# Design review: a minibinder against a VapC family toxin

The target was a type II toxin-antitoxin system VapC family toxin from Nitriliruptoria.

Target sequence: MTLLIDTSVIMYAGGAAHPHREACRAVLQQVADGHLDAVVSTEVVQEILHRFSRGDRDIGVRMARSVLDLFGTLVPVDRAVMADATVRFRSAAELSARDALHAATCAVHGLEAIVSVDTDFDGLPDVRRVPPEALDQRH

Starting binder: MPRPASTPEDRQQTLRSWIGALDEHYEEYVETGEIERLRELLEILSGDPEEAEEAVERLVARAR

Computed backbone of the complex, before any changes:
Amino acid sequence: MTLLIDTSVIMYAGGAAHPHREACRAVLQQVADGHLDAVVSTEVVQEILHRFSRGDRDIGVRMARSVLDLFGTLVPVDRAVMADATVRFRSAAELSARDALHAATCAVHGLEAIVSVDTDFDGLPDVRRVPPEALDQRH
Amino acid sequence: MPRPASTPEDRQQTLRSWIGALDEHYEEYVETGEIERLRELLEILSGDPEEAEEAVERLVARAR
């Protein structure tokens, strides 16, 4: 089963010491080791760059480059994903654009689980959120 | 002929280098007294002002 890694895992792994940080670092270590079948979408890189638009741009660039190096293939947010996201956004009034996009990414690319610290993903249709701690505790 | 940076060893080094650079950055901001910059960076990373403030307090306390 291939897992989609959310931006929150990347952000916590680079943050100050925190219970989420260690679990997120452990997930990324498993990706680096080749022991976890995981991907990120192209949206993750956009989100990183967006967050650092307000400051510390060199840190954001290094983080984005690290993601590109850690994940050999990015799952594209292409026309098919965007079309599906648009339908979901119209059909479910409570879905944010971000949630509709993540759900569409999973549906189009056959992904059933997203690894994220963010509990907002618990509401996604057809996608299960896996907290990073659930992957860390297995060893 | 160079090999693409895709081996487990290369990825492990990338992760260690990136994380180590961030940890060094936090220590430098504390040492130079750039606490507002530290708080802003940690808020960008966590997305939560309360977590960022708590992290600042912990980092400052450790530097005593």

All structures and outcomes described here were computed by structure prediction, and binding was never measured.

## 1. L15M/L45R

With L15M/L45R, the modelled interface deteriorated sharply relative to the starting design, which served as the template. Binder Leu15, on helix 1, had rested against target Leu28, Gln29 and Leu70, and Leu45, on helix 2, against target Gly15. The variant could not be placed reliably, and either mutation could have been responsible.

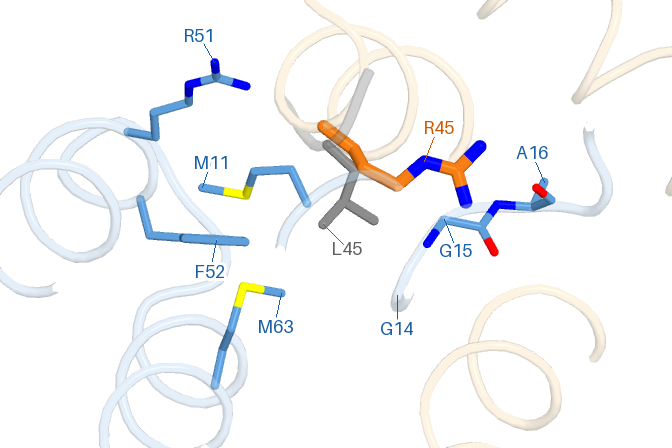
L45R laid onto the template's pose near target Gly15, Arg51 and Phe52, with the old side chain gray, the new one orange and target residues blue. Dashes in these pictures mark polar contacts in a single prediction; the discussion ignores those that don't recur across predictions.

## 2. L15N

L15N alone made the modelled interface deteriorate severely. The leucine's contacts with target Leu28, Gln29 and Leu70 gave way to an uncertain pose. A polar amide probably suited this largely nonpolar patch poorly.

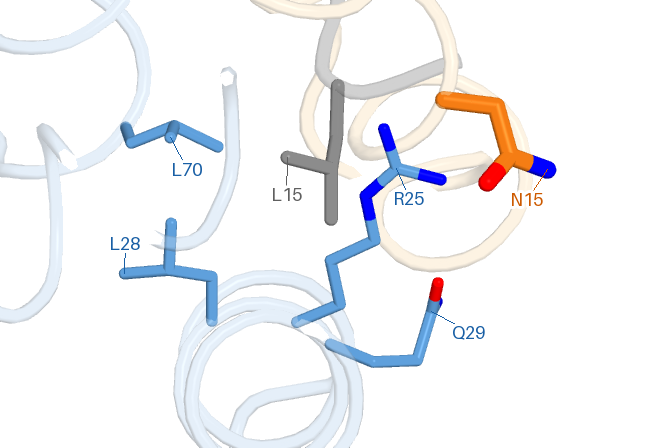
L15N laid onto the template's pose beside target Leu28, Gln29 and Leu70.

## 3. L15A

The modelled interface also deteriorated greatly with L15A. No dependable pose emerged. Alanine is nonpolar but short, which suggested that binder position 15 also needed enough bulk to reach target Leu28 and Leu70.

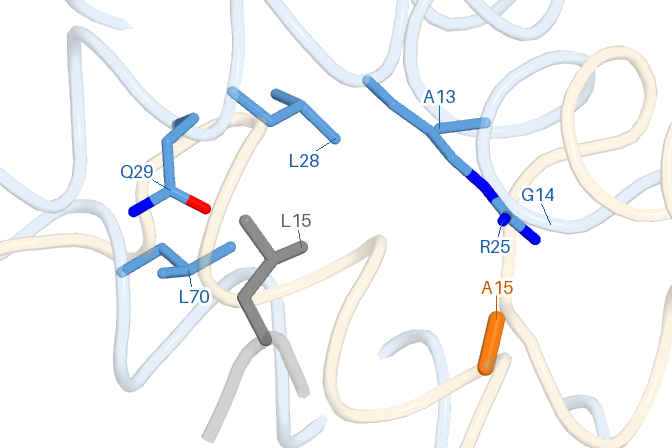
L15A overlaid on the template's pose among target Arg25, Leu28, Gln29 and Leu70.

## 4. L42K

L42K caused a large deterioration of the modelled interface. Leu42, on binder helix 2, had lain against target Ala16, whereas the lysine variant had no clear placement. A charged side chain was plausibly a poor partner for that methyl group.

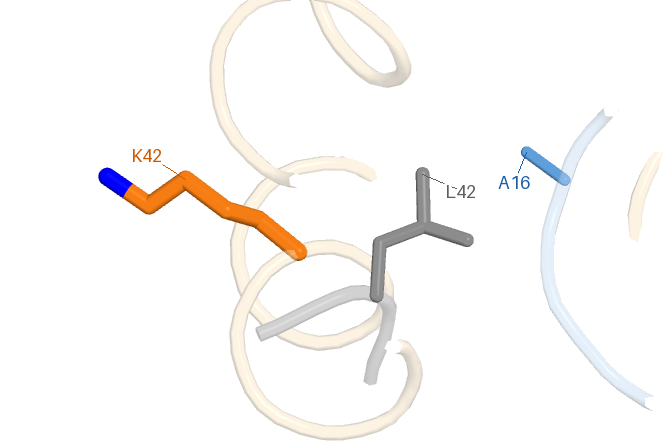
L42K overlaid on the template's pose next to target Ala16.

## 5. Y29F/L41A

Under Y29F/L41A, the modelled interface deteriorated steeply. Binder Tyr29 had hydrogen-bonded to target Asp56 from helix 1, while Leu41 had met target Phe52, Asp56 and Ile59 from helix 2. The pair removed a hydroxyl and nonpolar bulk from the same region, and the pose became unreliable. Their effects could not be separated.

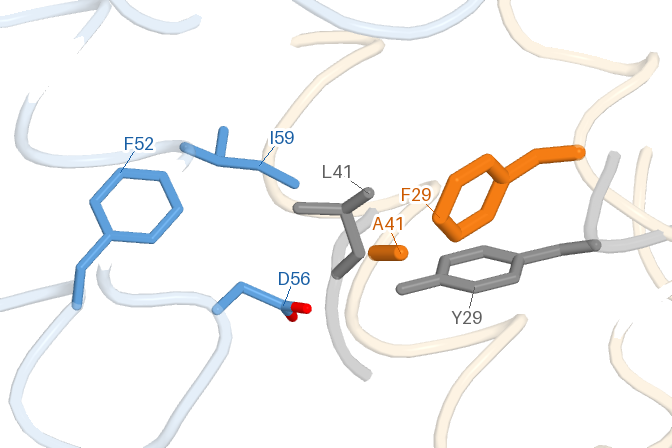
Y29F/L41A laid onto the template's pose with target Phe52, Asp56 and Ile59.

## 6. P8M

P8M led the modelled interface to deteriorate greatly. Pro8, early in binder helix 1, had touched target Asp33, and the variant lacked a trustworthy pose. That modest contact hardly explained the loss, though proline's rigidity may have helped shape the start of the helix.

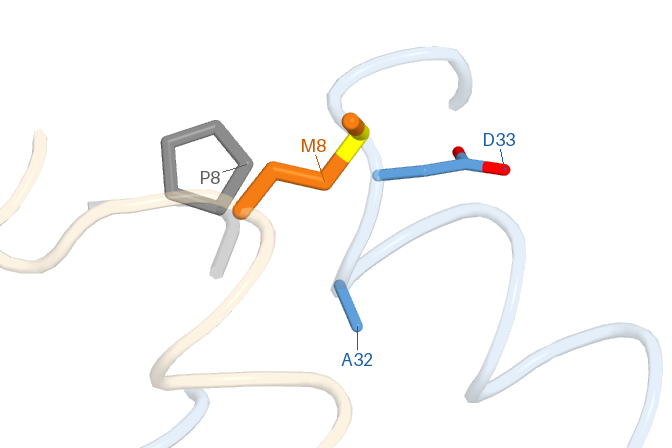
P8M beside target Ala32 and Asp33.

## 7. S46L/R58L

The modelled interface deteriorated with S46L/R58L. Ser46, on binder helix 2, had only grazed target Tyr12 and Arg51, while Arg58, on helix 3, had hydrogen-bonded to the backbone of target Ala17. A leucine side chain cannot make that bond, but with two mutations and an uncertain pose, the cause stayed open.

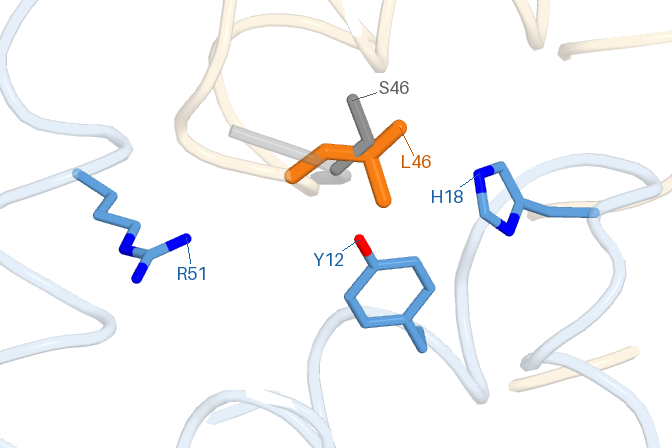
S46L near target Tyr12, His18 and Arg51.

## 8. Q12I/L41M

Q12I/L41M produced a severe deterioration of the modelled interface. Isoleucine removed the amide through which binder Gln12 had bonded to target Asp33, and methionine replaced the branched leucine facing target Phe52, Asp56 and Ile59. Either change might explain why the variant found no convincing placement.

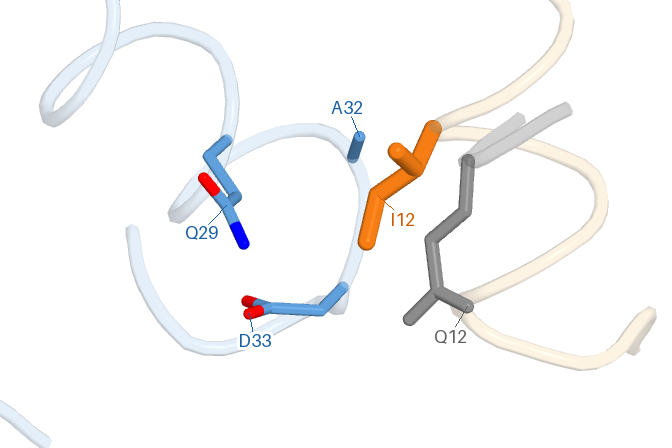
Q12I with target Gln29, Ala32 and Asp33.

## 9. L59F

After L59F, the modelled interface deteriorated sharply. Leu59, on binder helix 3, had made only glancing contact with target Ala16, too little to explain the loss of a reliable pose. The larger ring may have disturbed the binder's own packing. The starting design remained the template.

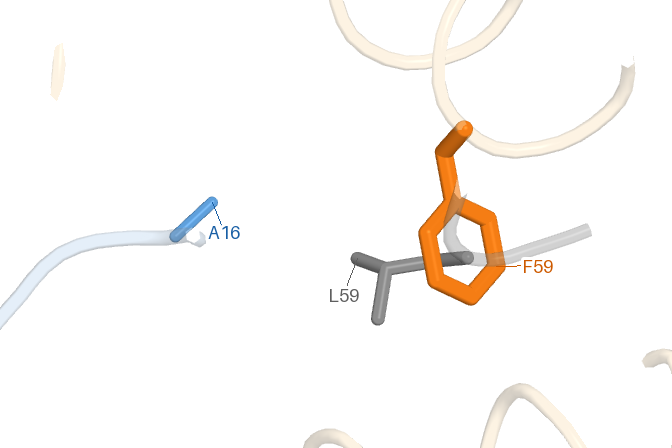
L59F near target Ala16.

## 10. A21S/Y26F

With A21S/Y26F, the modelled interface improved greatly, and this variant became the template. On binder helix 1, Tyr26 had hydrogen-bonded to the backbone of target Gly14 and touched Gly15; Phe26 instead lay against Gly15 and Ala16. Binder Ser21 only brushed target Arg62, where alanine had packed, while binder Ser17 gained a hydrogen bond to that arginine.

A plain aromatic ring may have suited the small target residues without the cost of burying a hydroxyl, but neither mutation was tested alone.

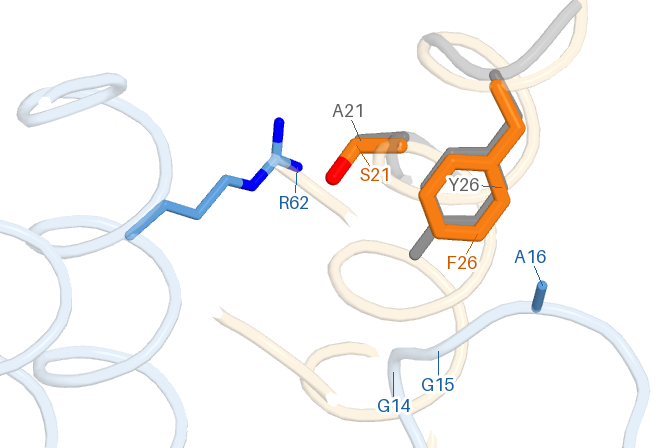
A21S/Y26F with target Gly14, Gly15, Ala16 and Arg62.

## 11. P8M

On the new template, P8M made the modelled interface deteriorate. Binder Pro8 had scarcely reached target Ala32 and Asp33. Methionine settled against Asp33, and binder Ile44 gained contact with target Gly55. A poorer result despite added contacts was consistent with proline mattering for backbone shape.

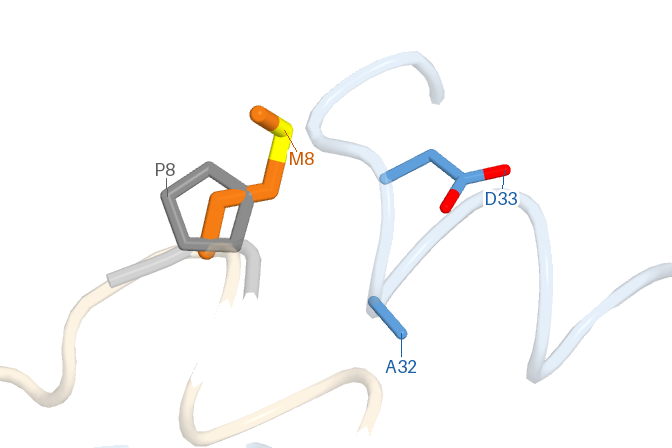
P8M next to target Ala32 and Asp33.

## 12. R11Y

The modelled interface deteriorated severely with R11Y. Arg11, on binder helix 1, had leaned on target Ala32 and Leu70 and hydrogen-bonded to the Ala32 backbone. Tyrosine kept the packing but lost the bond, a likely contributor to the decline. The bond from binder Ser17 to target Arg62 also disappeared. New contacts from binder Gln12 and Leu22 to target Gln29 and Ile59, respectively, did not compensate.

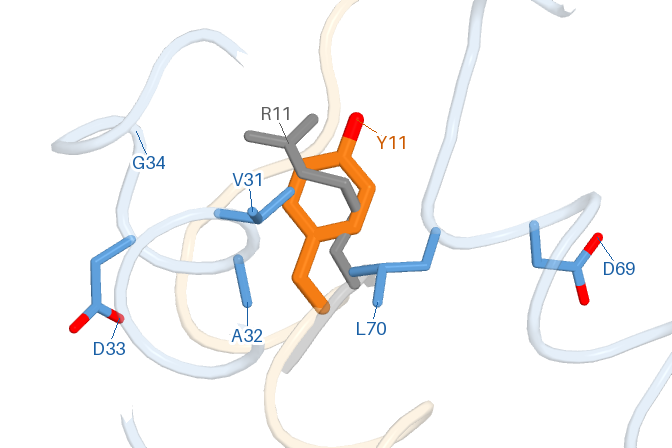
R11Y among target Ala32, Asp33, Asp69 and Leu70.

## 13. I19D

I19D brought a large deterioration in the modelled interface. Ile19, on binder helix 1, had rested on target Arg25. Although aspartate offered a complementary charge, no reliable pose resulted, suggesting that nonpolar contact with the arginine mattered more here.

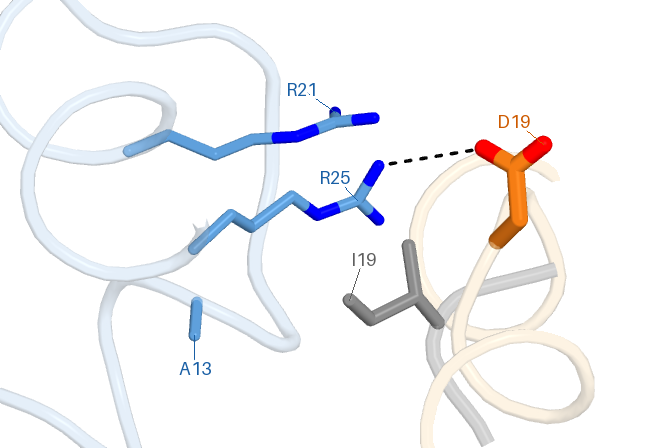
I19D near target Ala13, Arg21 and Arg25.

## 14. R11L

With R11L, the modelled interface deteriorated steeply. The binder's placement became uncertain. As with tyrosine, a hydrophobic replacement apparently could not match arginine, whose long stem met target Ala32 and Leu70 while its polar end could reach the target backbone.

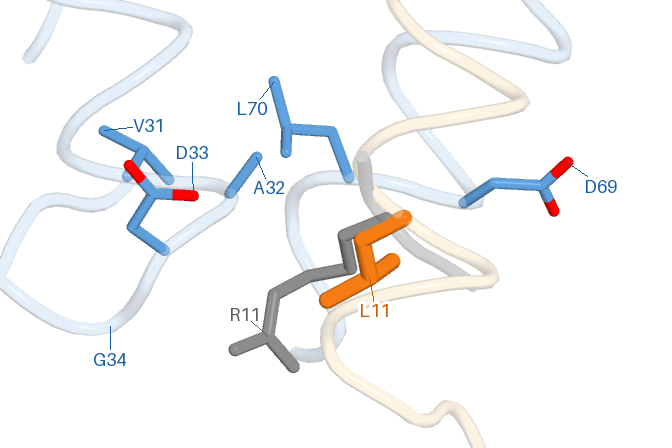
R11L beside target Ala32, Asp69 and Leu70.

## 15. W18M

W18M improved the modelled interface and was carried forward. Trp18, on binder helix 1, had contacted target Ile10, Gly14, Leu28, Met63 and Ser66; methionine retained only Met63 and Ser66. Elsewhere, binder Thr14 gained contact with target Leu70, and binder Leu45 with target Met11. The hydrogen bond to target Arg62 passed from binder Ser17 to Ser21, and binder Asp23 lost a salt bridge to target Arg21.

The smaller, flexible side chain may have let the helix seat more comfortably, since its own contacts did not explain the gain.

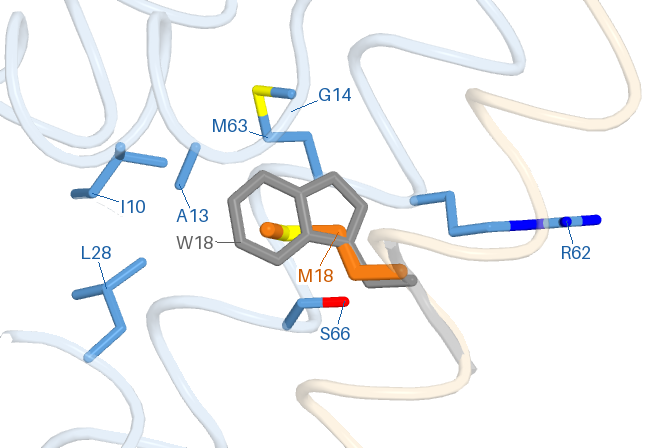
W18M among target Ile10, Gly14, Leu28, Met63 and Ser66.

## 16. H25R

The modelled interface improved with H25R, which joined the template. His25, on binder helix 1, had lain against target Ile59. Arginine kept that contact and added salt bridges to target Asp56 and Asp58, so its reach and positive charge probably drove the gain. Binder Tyr29 also gained packing against Asp56, while binder Phe26, Leu41 and Leu45 lost contact with target Ala16, Ile59 and Met11, respectively.

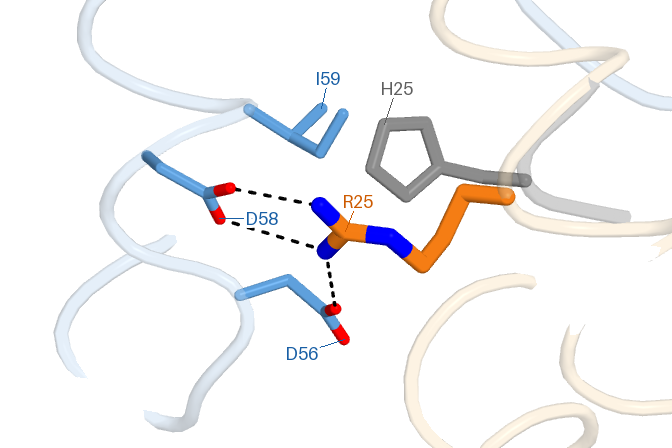
H25R with target Asp56, Asp58 and Ile59.

## 17. R3Q/Q12K

R3Q/Q12K left the modelled interface essentially unchanged and was not adopted. Arg3, in the binder's opening loop, had bonded to the backbone of target Leu68 and paired with Asp69; glutamine made no lasting contact. At binder position 12, lysine replaced a hydrogen bond to target Asp33 with a salt bridge and also touched Ala32. The loss and gain may have cancelled, or both may have been minor.

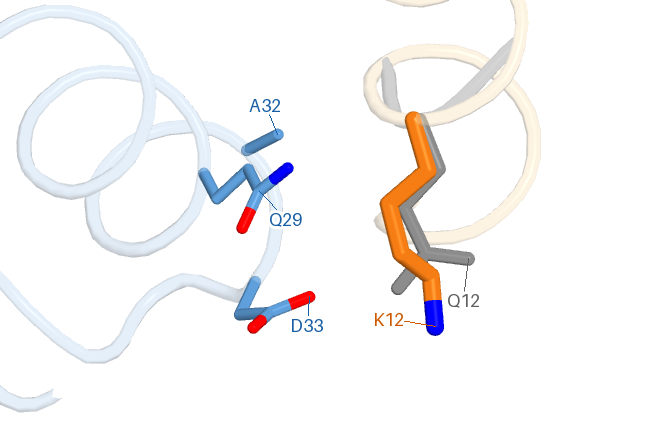
Q12K near target Gln29, Ala32 and Asp33.

## 18. L15K

L15K made the modelled interface deteriorate sharply. Binder Leu15 had still sat against target Leu28, Gln29 and Leu70, and lysine left no credible pose. Together with the asparagine and alanine variants, this pointed to a need for nonpolar bulk.

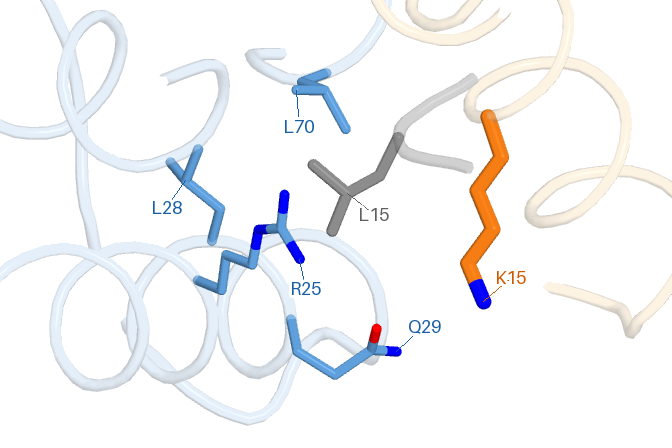
L15K laid onto the template's pose beside target Leu28, Gln29 and Leu70.

## The resulting design and the target's preferences

The best design was variant 16, carrying W18M/A21S/H25R/Y26F. Its modelled interface was greatly improved over the start and was predicted with confidence.

Final binder: MPRPASTPEDRQQTLRSMIGSLDERFEEYVETGEIERLRELLEILSGDPEEAEEAVERLVARAR

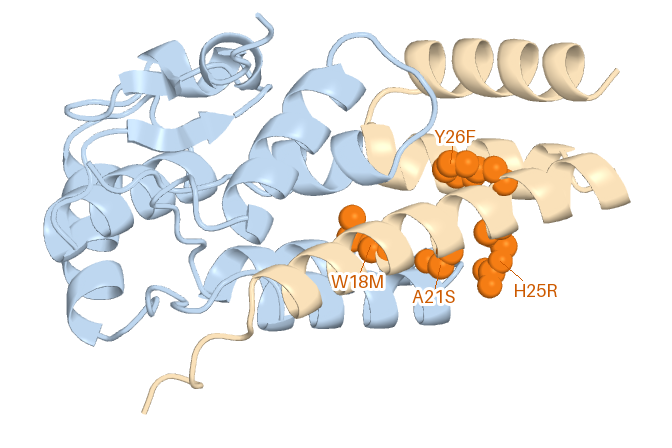
The whole final complex, with the target pale blue, the binder pale orange and side chains that differ from the start as orange spheres.

The predictions favored an interface carried largely by binder helix 1. Single mutations supported leucine at 15 against target Leu28 and Leu70, isoleucine at 19 against target Arg25, and methionine over tryptophan at 18. Arginine was preferred where it could both pack and bond: at 11 for the backbone of target Ala32, and at 25 for target Asp56, Asp58 and Ile59. Binder Ser21 and Phe26 were favored as a pair.

On the other helices, binder Leu41 and Ile44 covered target Phe52, while binder Glu43, Glu51 and Arg58 made polar contacts with target Arg54, Tyr12 and Ala17, respectively. None of these was tested alone.

The predictions disfavored small, polar or charged side chains at binder position 15, aspartate at 19, lysine at 42 and hydrophobic replacements for Arg11. They also favored keeping binder Pro8 and Leu59, even though both touched the target only lightly.